# Designing a minibinder for a YchJ-like NTF2-like domain

An exposed strand edge offers backbone hydrogen bonds that water already satisfies. To profit from it, a binder must replace that water while fitting the mixed hydrophobic and charged surface nearby. That is the problem posed by this YchJ-like middle NTF2-like domain-containing protein from Gammaproteobacteria.

Target sequence: MTDSPCPCGSAKPLDQCCGLYLSGKTYPKTAESLMRSRYSAYVLGNLPYLRLTWHPDTRPELDMDDLNTQWTRLEIVRSKQGLKRSVVEFRAWFQDGDMERALHEISLFKLYKKRWVYVEPLAEWP

Starting minibinder, 66 residues: MKPQVIFRHRVEPDPFDPNYVRVTVFEEDNFGNTFTFSFRVPKKEKKNAMFLALAKVKERHKELQQ

In silico complex, binder last:
């Protein structure tokens, strides 16, 4: 068993970081920690976790073919943590052939049944 | 420095067909050059817009590497 760093870039071992959320031992208390755990889920191909942490009104139909991107690192630009609504701006980098690209998104998170879930991108920082 | 491209996407109703949405992708490289393109998807696929934009970005990269 390797002592692998968490894919989210926190510099902690996976099992002491996003692994706590991915295993279901606990759930993220902030939108930023949720975003980090969802990024780790994309890296690790954890489709059930992505579905669990997506607001049902906005959740797509996902399958393993949707998780074929070679994500390389996560950059959290900024976050705004509210009581019921939160926003995280990030860049998720991936290798695309010989080029490095990033998905840049400002993501809305909400409390749904007392857990933070991803909802949708926003066009601008609020 | 290595070539890097950042992209965002936006989803809005298609102006000509209510059964579609239009997904617009905005790309910017690390030299300040920008590129924008769009495509339609069936409205029932709106929730997949991020994954469809991601696939299109990868597809365009291959086309440009002739």
């Amino acid at each position: 068993m390797t002592d692998s760093p968490c894919p989210c870039g926190s510099a902690k071992p996976l099992d002491q970081c996003c692994g706590l959320y991915l295993s279901g031992k606990t759930y993220p208390k902030t939108a930023e920690s949720l975003m980090r755990s969802r990024y780790s889920a994309y890296v690790l191909g954890n489709l059930p976790y992505l579905r669990l942490t997506w607001h049902p009104d906005t959740r797509p139909e996902l399958d393993m073919d949707d998780l074929n991107t070679q994500w390389t690192r996560l950059e959290i630009v900024r976050s705004k943590q509210g009581l019921k609504r939160s926003v995280v701006e990030f860049r998720a980098w991936f290798q695309d052939g010989d080029m490095e690209r990033a998905l840049h998104e400002i993501s809305l998170f909400k409390l749904y049944k007392k857990r933070w879930v991803y909802v949708e991108p926003l066009a601008e920082w609020p | 420095m290595k070539p890097q491209v950042i992209f965002r996407h936006r989803v809005e109703p298609d102006p000509f067909d209510p059964n579609y949405v239009r997904v617009t992708v905005f790309e910017e490289d690390n030299f300040g050059n920008t590129f924008t393109f769009s495509f339609r998807v069936p409205k029932k696929e709106k929730k997949n817009a991020m994954f469809l934009a991601l696939a299109k970005v990868k597809e365009r990269h291959k086309e440009l590497q002739q």

The binder's first strand pairs with the target's E100–H104 stretch, and its helix lies across the neighbouring surface. All structures here are computed, as is every verdict on whether binding rises, falls or holds; nothing is measured. Mutations are always in the binder, and each design is compared with the running best, initially the starting sequence.

## The helix face and adjoining strand

I read F7L+L54A as a large predicted loss for binding. The binder's F7 lies against the target's F94, A102 and L103, and its L54 against T69, W71 and F94. Shrinking both may hollow out a shared hydrophobic patch, though the variant has no reliable pose to confirm this.

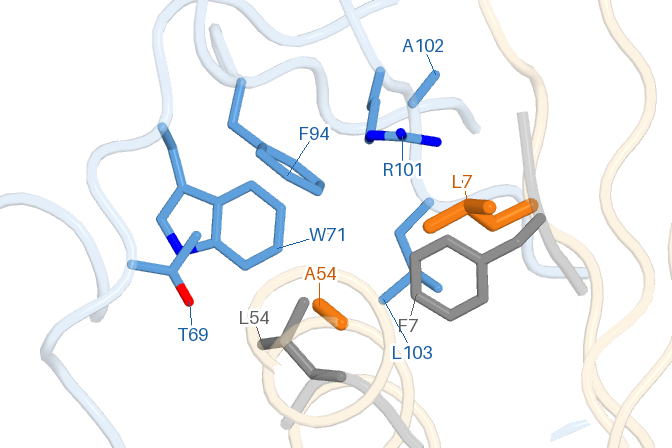
F7L+L54A near the target's W71, F94 and L103, with old side chains gray, new ones orange and target residues blue. These views use one predicted model apiece and draw its polar contacts as dashes; the discussion ignores those that don't recur across predictions.

Next to the running best, M50V+F51Y+L54S is predicted to bind far worse. The original side chains cover the target's L103, Y42, W54, L62 and W71. Smaller or more polar replacements plausibly suit that surface poorly, but the model cannot place this variant confidently.

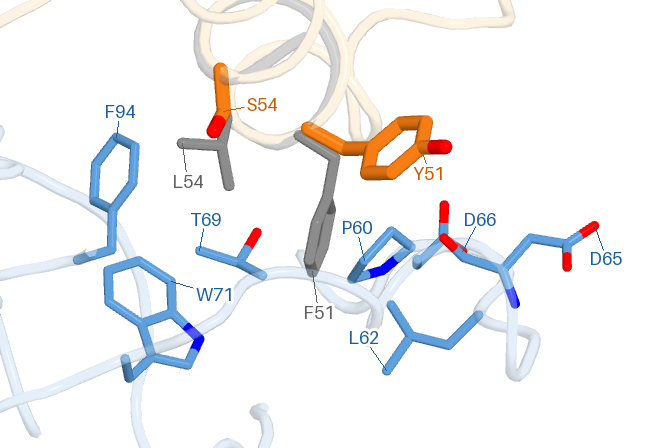
F51Y+L54S, laid onto the earlier pose, near the target's L62, D66 and W71.

N48Y+L54F+K58P is computed to reduce affinity sharply, again without a trustworthy pose. Proline cannot reproduce the hydrogen bond from the binder's K58 to the target's T69 and may distort the helix, although the three mutations cannot be separated.

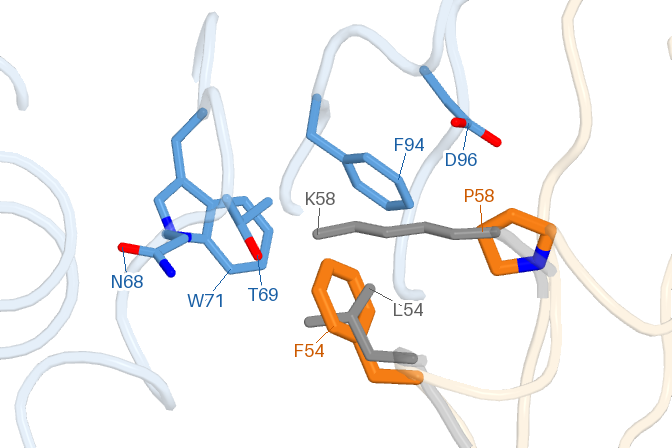
L54F+K58P near the target's T69, W71 and F94.

Against the running best, K47H+N48Y+M50K wins on predicted binding and is carried forward. Where N48 only grazes the target, Y48 rests on its P60 and L62 and hydrogen-bonds to D66. K50 trades methionine's contact with the target's L103 for a salt bridge to E105 and a hydrogen bond to Y118. These gains apparently outweigh the lost bond to the target's D57 backbone, as H47 touches only T58.

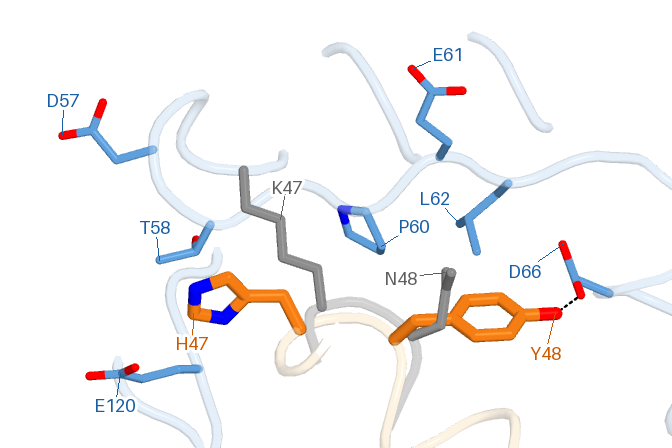
K47H+N48Y near the target's T58, P60, L62 and D66.

H47L+F51L makes a looser binder in the prediction. L47 adds contact with the target's P60, but L51 touches D66 instead of Y42, W54 and L62. The binder's Y48 also loses its hold on the target's L62 and D66. Leucine may be too short to replace the ring.

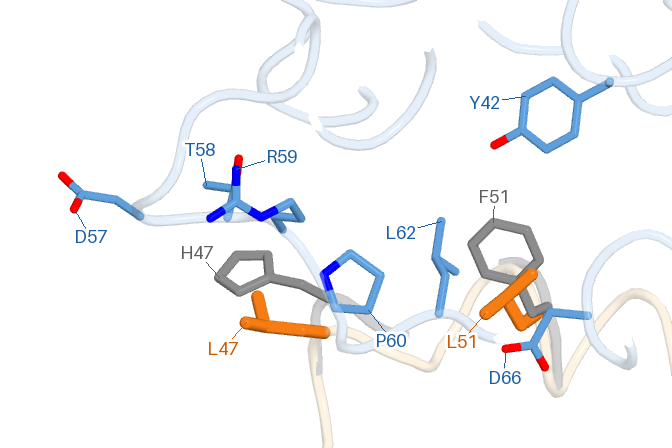
H47L+F51L near the target's Y42, P60, L62 and D66.

I read R8Q+F51M as a non-event for predicted binding, and the running best stays. Q8 meets the target's H104 as arginine does. M51 loses the target's W54 but keeps Y42 and L62, suggesting that a long, flexible hydrophobe can stand in for phenylalanine.

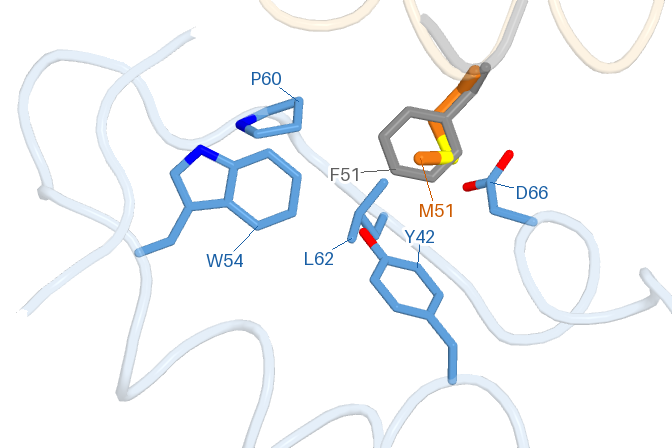
F51M near the target's Y42, W54 and L62.

## The paired strand and the start of the helix

The P3S+Q4I variant is predicted to bind worse than the running best. S3 gives up proline's packing on the target's M99 and its backbone bond with E100. I4 still touches the target's W93 but lacks glutamine's hydrogen bond to E100, so this end of the strand probably loosens.

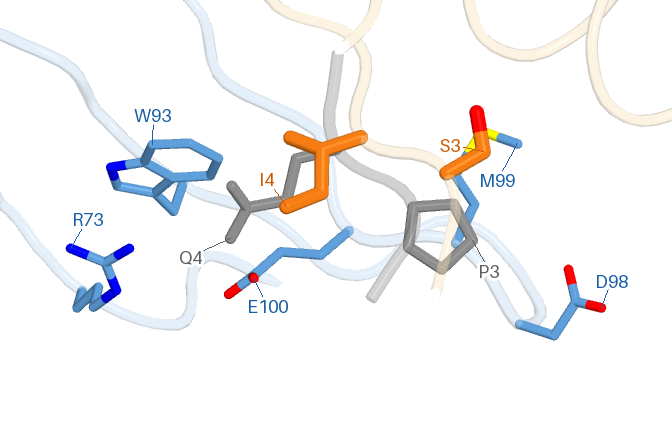
P3S+Q4I near the target's W93, M99 and E100.

F7R+R10K+H47K is computed to reduce affinity heavily, and no dependable pose emerges. Arginine would put a charge where the binder's F7 meets the target's F94, L103 and positively charged R101. That seems a likelier cause than the other mutations, which alter peripheral contacts with the target's A123 and T58.

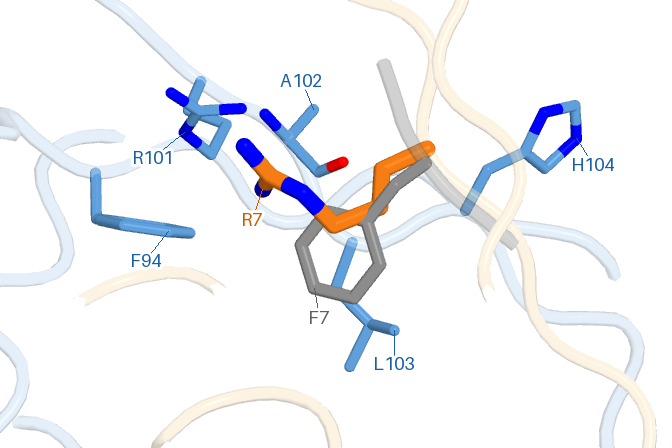
F7R, laid onto the earlier pose, near the target's F94, R101 and L103.

R8K+Y48H ties with the running best on predicted binding and is not kept. K8 retains contact with the target's H104. H48 no longer reaches the target's L62, but still lies on P60 and hydrogen-bonds to D66, as suits a ring bearing a donor.

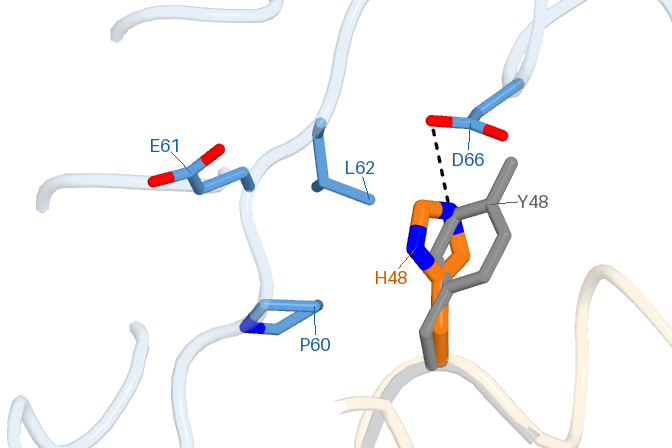
Y48H near the target's P60, L62 and D66.

Y48N+K50M gives a binder that is expected to be looser. N48 lets go of the target's L62 and D66, while M50 returns to L103 at the cost of the E105 and Y118 bonds. This is the starting sequence with only K47H, so that mutation alone does not appear to explain the earlier gain.

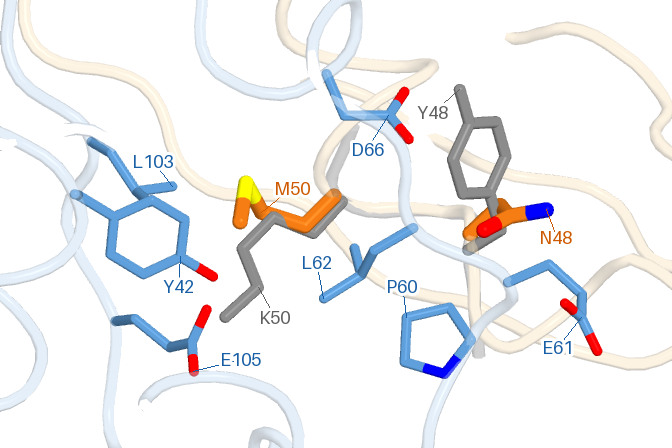
Y48N+K50M near the target's D66, L103 and E105.

## The N-terminus and both ends of the helix

I read P3K+K58I as a predicted gain for binding, and it becomes the running best. K3 keeps proline's contacts with the target's M99 and E100, and the binder's K2 now touches E100. I58 drops lysine's contacts with the target's T69 and D96, keeping only F94. A hydrophobe may suit that ring better, or lysine may suit the acidic surroundings of position 3; the contacts do not decide it.

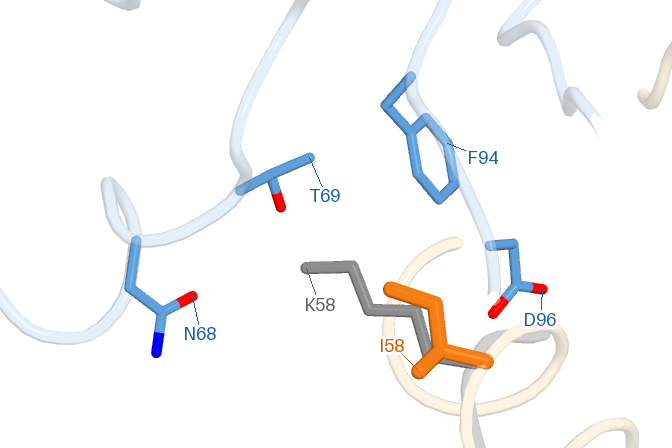
K58I near the target's T69, F94 and D96.

Next to the new running best, K3V+Y48H is predicted to bind worse. V3 preserves the contacts with the target's M99 and E100, H48 again loses L62, and the binder's H61 loses a hydrogen bond to the target's D98. Since Y48H was tolerated alongside R8K, suspicion falls on K3V, though the background has changed.

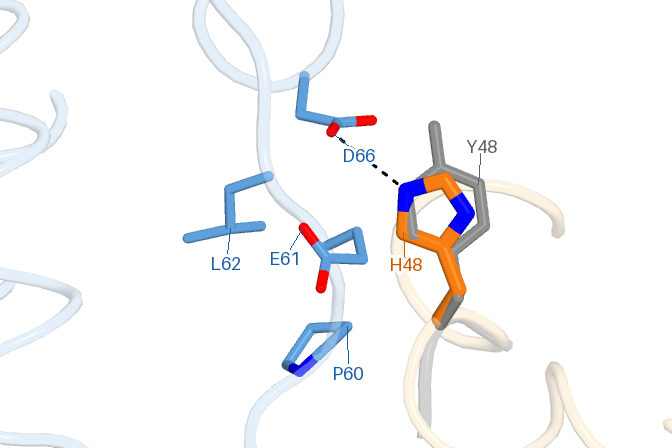
Y48H near the target's P60, E61, L62 and D66.

R8Q+H47Y comes out affinity-neutral in the computation and is set aside. Q8 still touches the target's H104 and Y47 its T58, so neither contact seems to need a particular side chain.

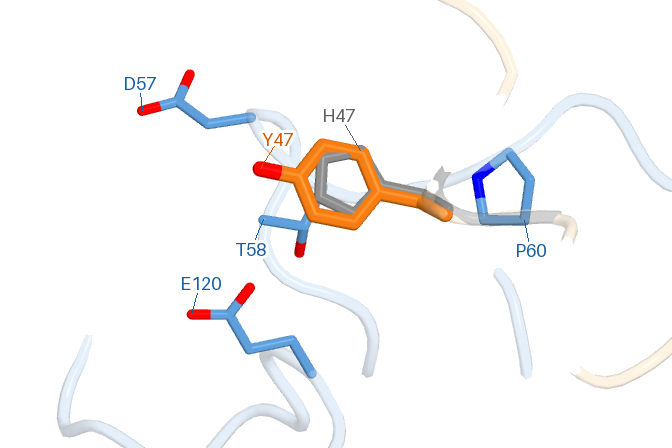
H47Y near the target's T58 and P60.

Against the running best, K3Y+K50W loses heavily on predicted binding, with no credible pose. Tryptophan cannot form K50's salt bridge with the target's E105 and may crowd the area around Y118. The loss of charge at binder position 3 could also contribute.

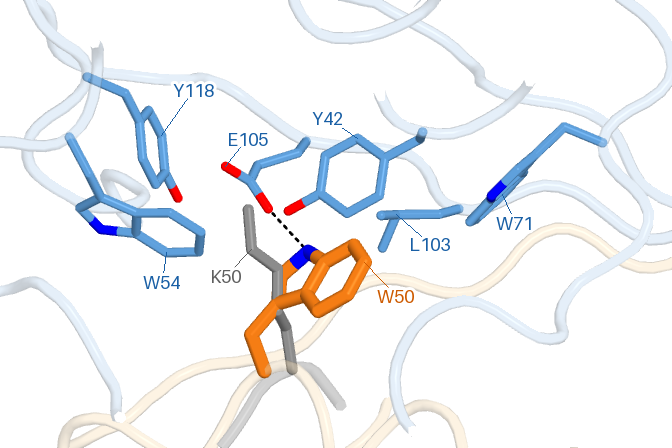
K50W near the target's L103, E105 and Y118.

## Strand pairing and hydrophobic packing

Q4F+F7L+H47Y leaves the binder neither tighter nor looser in the prediction, and is not adopted. F4 lies on the target's W93 and E100 without glutamine's hydrogen bond, and Y47 adds contact with E120. L7 loses side-chain packing but keeps the backbone bonds to the target's A102 and H104. Its tolerance here points toward L54A in the first design, without proving it.

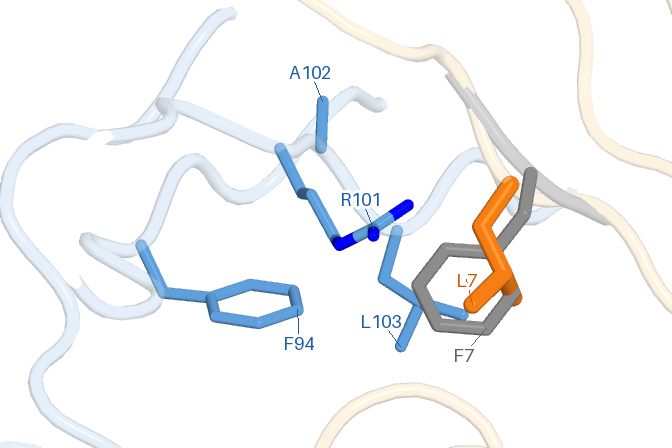
F7L near the target's R101, A102 and L103.

I read K2H+F7K+I58H as a large predicted loss, and its pose is too uncertain to interpret. As with arginine, a positive charge at binder position 7 may be unwelcome between the target's R101 and L103. Histidine also replaces I58 against the target's F94 and K2 against E100.

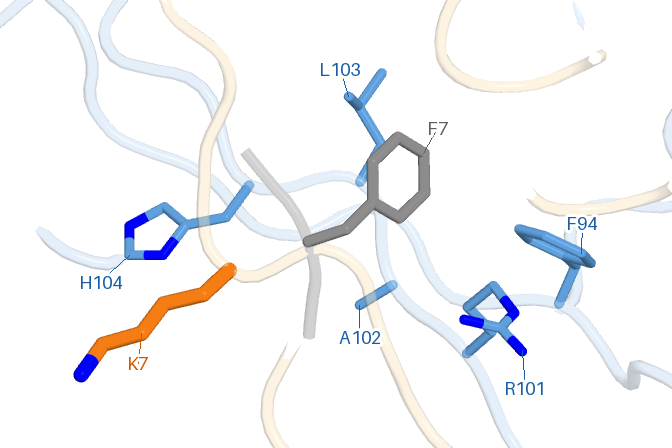
F7K, laid onto the earlier pose, near the target's F94, R101 and L103.

The V5P+I58L variant is predicted to bind far worse than the running best. L58 keeps contact with the target's F94 and adds D96. P5 has no amide hydrogen and loses valine's backbone bond with the target's E100, while the binder's K2 and K3 come away too. Frayed strand pairing is the likely explanation.

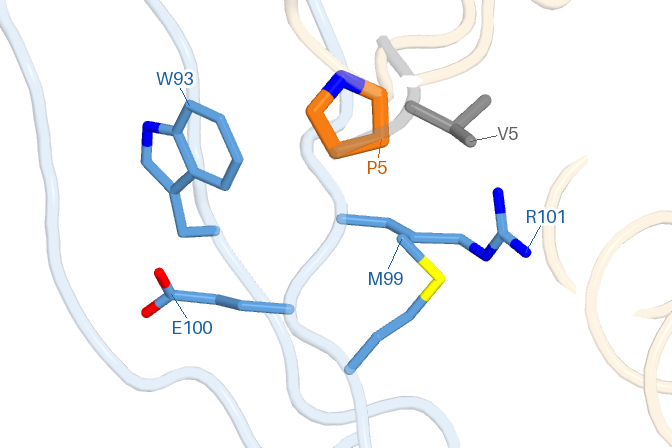
V5P near the target's M99, E100 and R101.

F51L+L54F is computed to reduce affinity sharply. L51 again loses the target's Y42 and W54. F54 keeps the target's W71 and F94 and adds T69, but its bulk may shift the binder, whose strand loses contacts with R91 and R101.

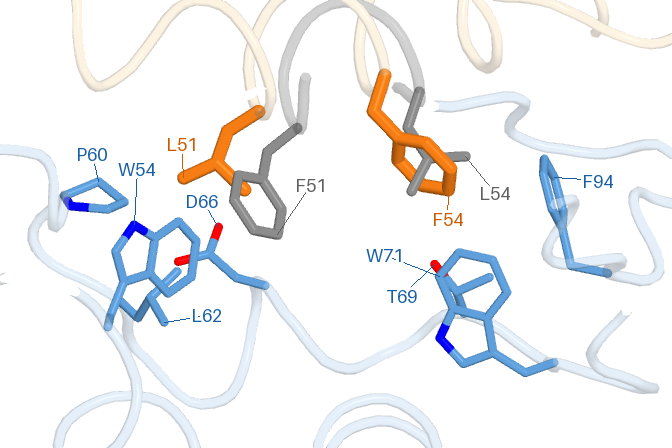
F51L+L54F near the target's W54, L62, W71 and F94.

H47K+Y48N+I58K loses to the running best on predicted binding. K47 and K58 recover hydrogen bonds to the target's D57 backbone and T69, while N48 gives up L62 and D66. The restored bonds, probably exposed to water, do not seem to repay what is lost.

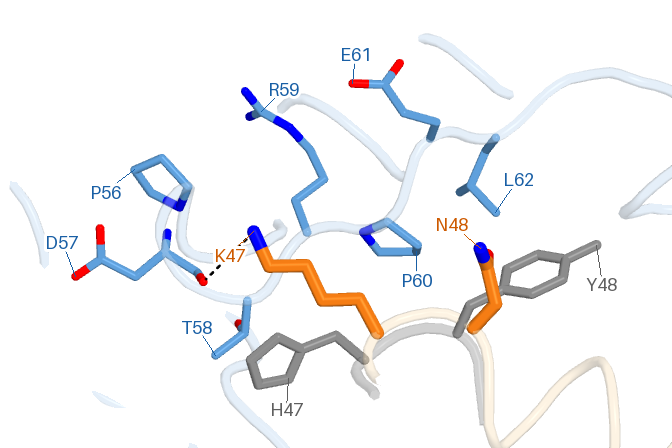
H47K+Y48N near the target's D57, T58, P60 and L62.

## What the target wants

The best design overall carries P3K+K47H+N48Y+M50K+K58I. It has a confidently modelled interface and is predicted to bind far better than the start.

Final sequence: MKKQVIFRHRVEPDPFDPNYVRVTVFEEDNFGNTFTFSFRVPKKEKHYAKFLALAKVIERHKELQQ

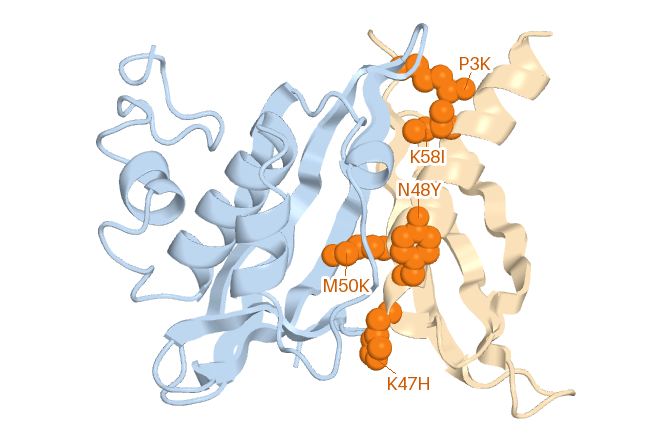
The final complex, with the target pale blue, the binder pale orange and side chains that differ from the start as orange spheres.

The predictions favor unbroken backbone pairing from binder positions 3, 5 and 7 to the target's E100, A102 and H104, with a hydrophobe at 7. On the helix, they favor phenylalanine or methionine at 51 against the target's Y42 and L62, and leucine at 54 against W71 and F94.

Around this core, they favor a hydrogen-bonding ring at binder position 48 for the target's P60 and D66, tyrosine being the safer choice, and lysine at 50 for E105 and Y118. Lysine at 3 and isoleucine at 58 are favored as a pair. Binder positions 8 and 47 look permissive.

They disfavor proline at binder position 5 or 58, positive charge at 7, tryptophan at 50, leucine at 51, and alanine, serine or phenylalanine at 54. Each of these was tried alongside other mutations, so the individual preferences remain inferences.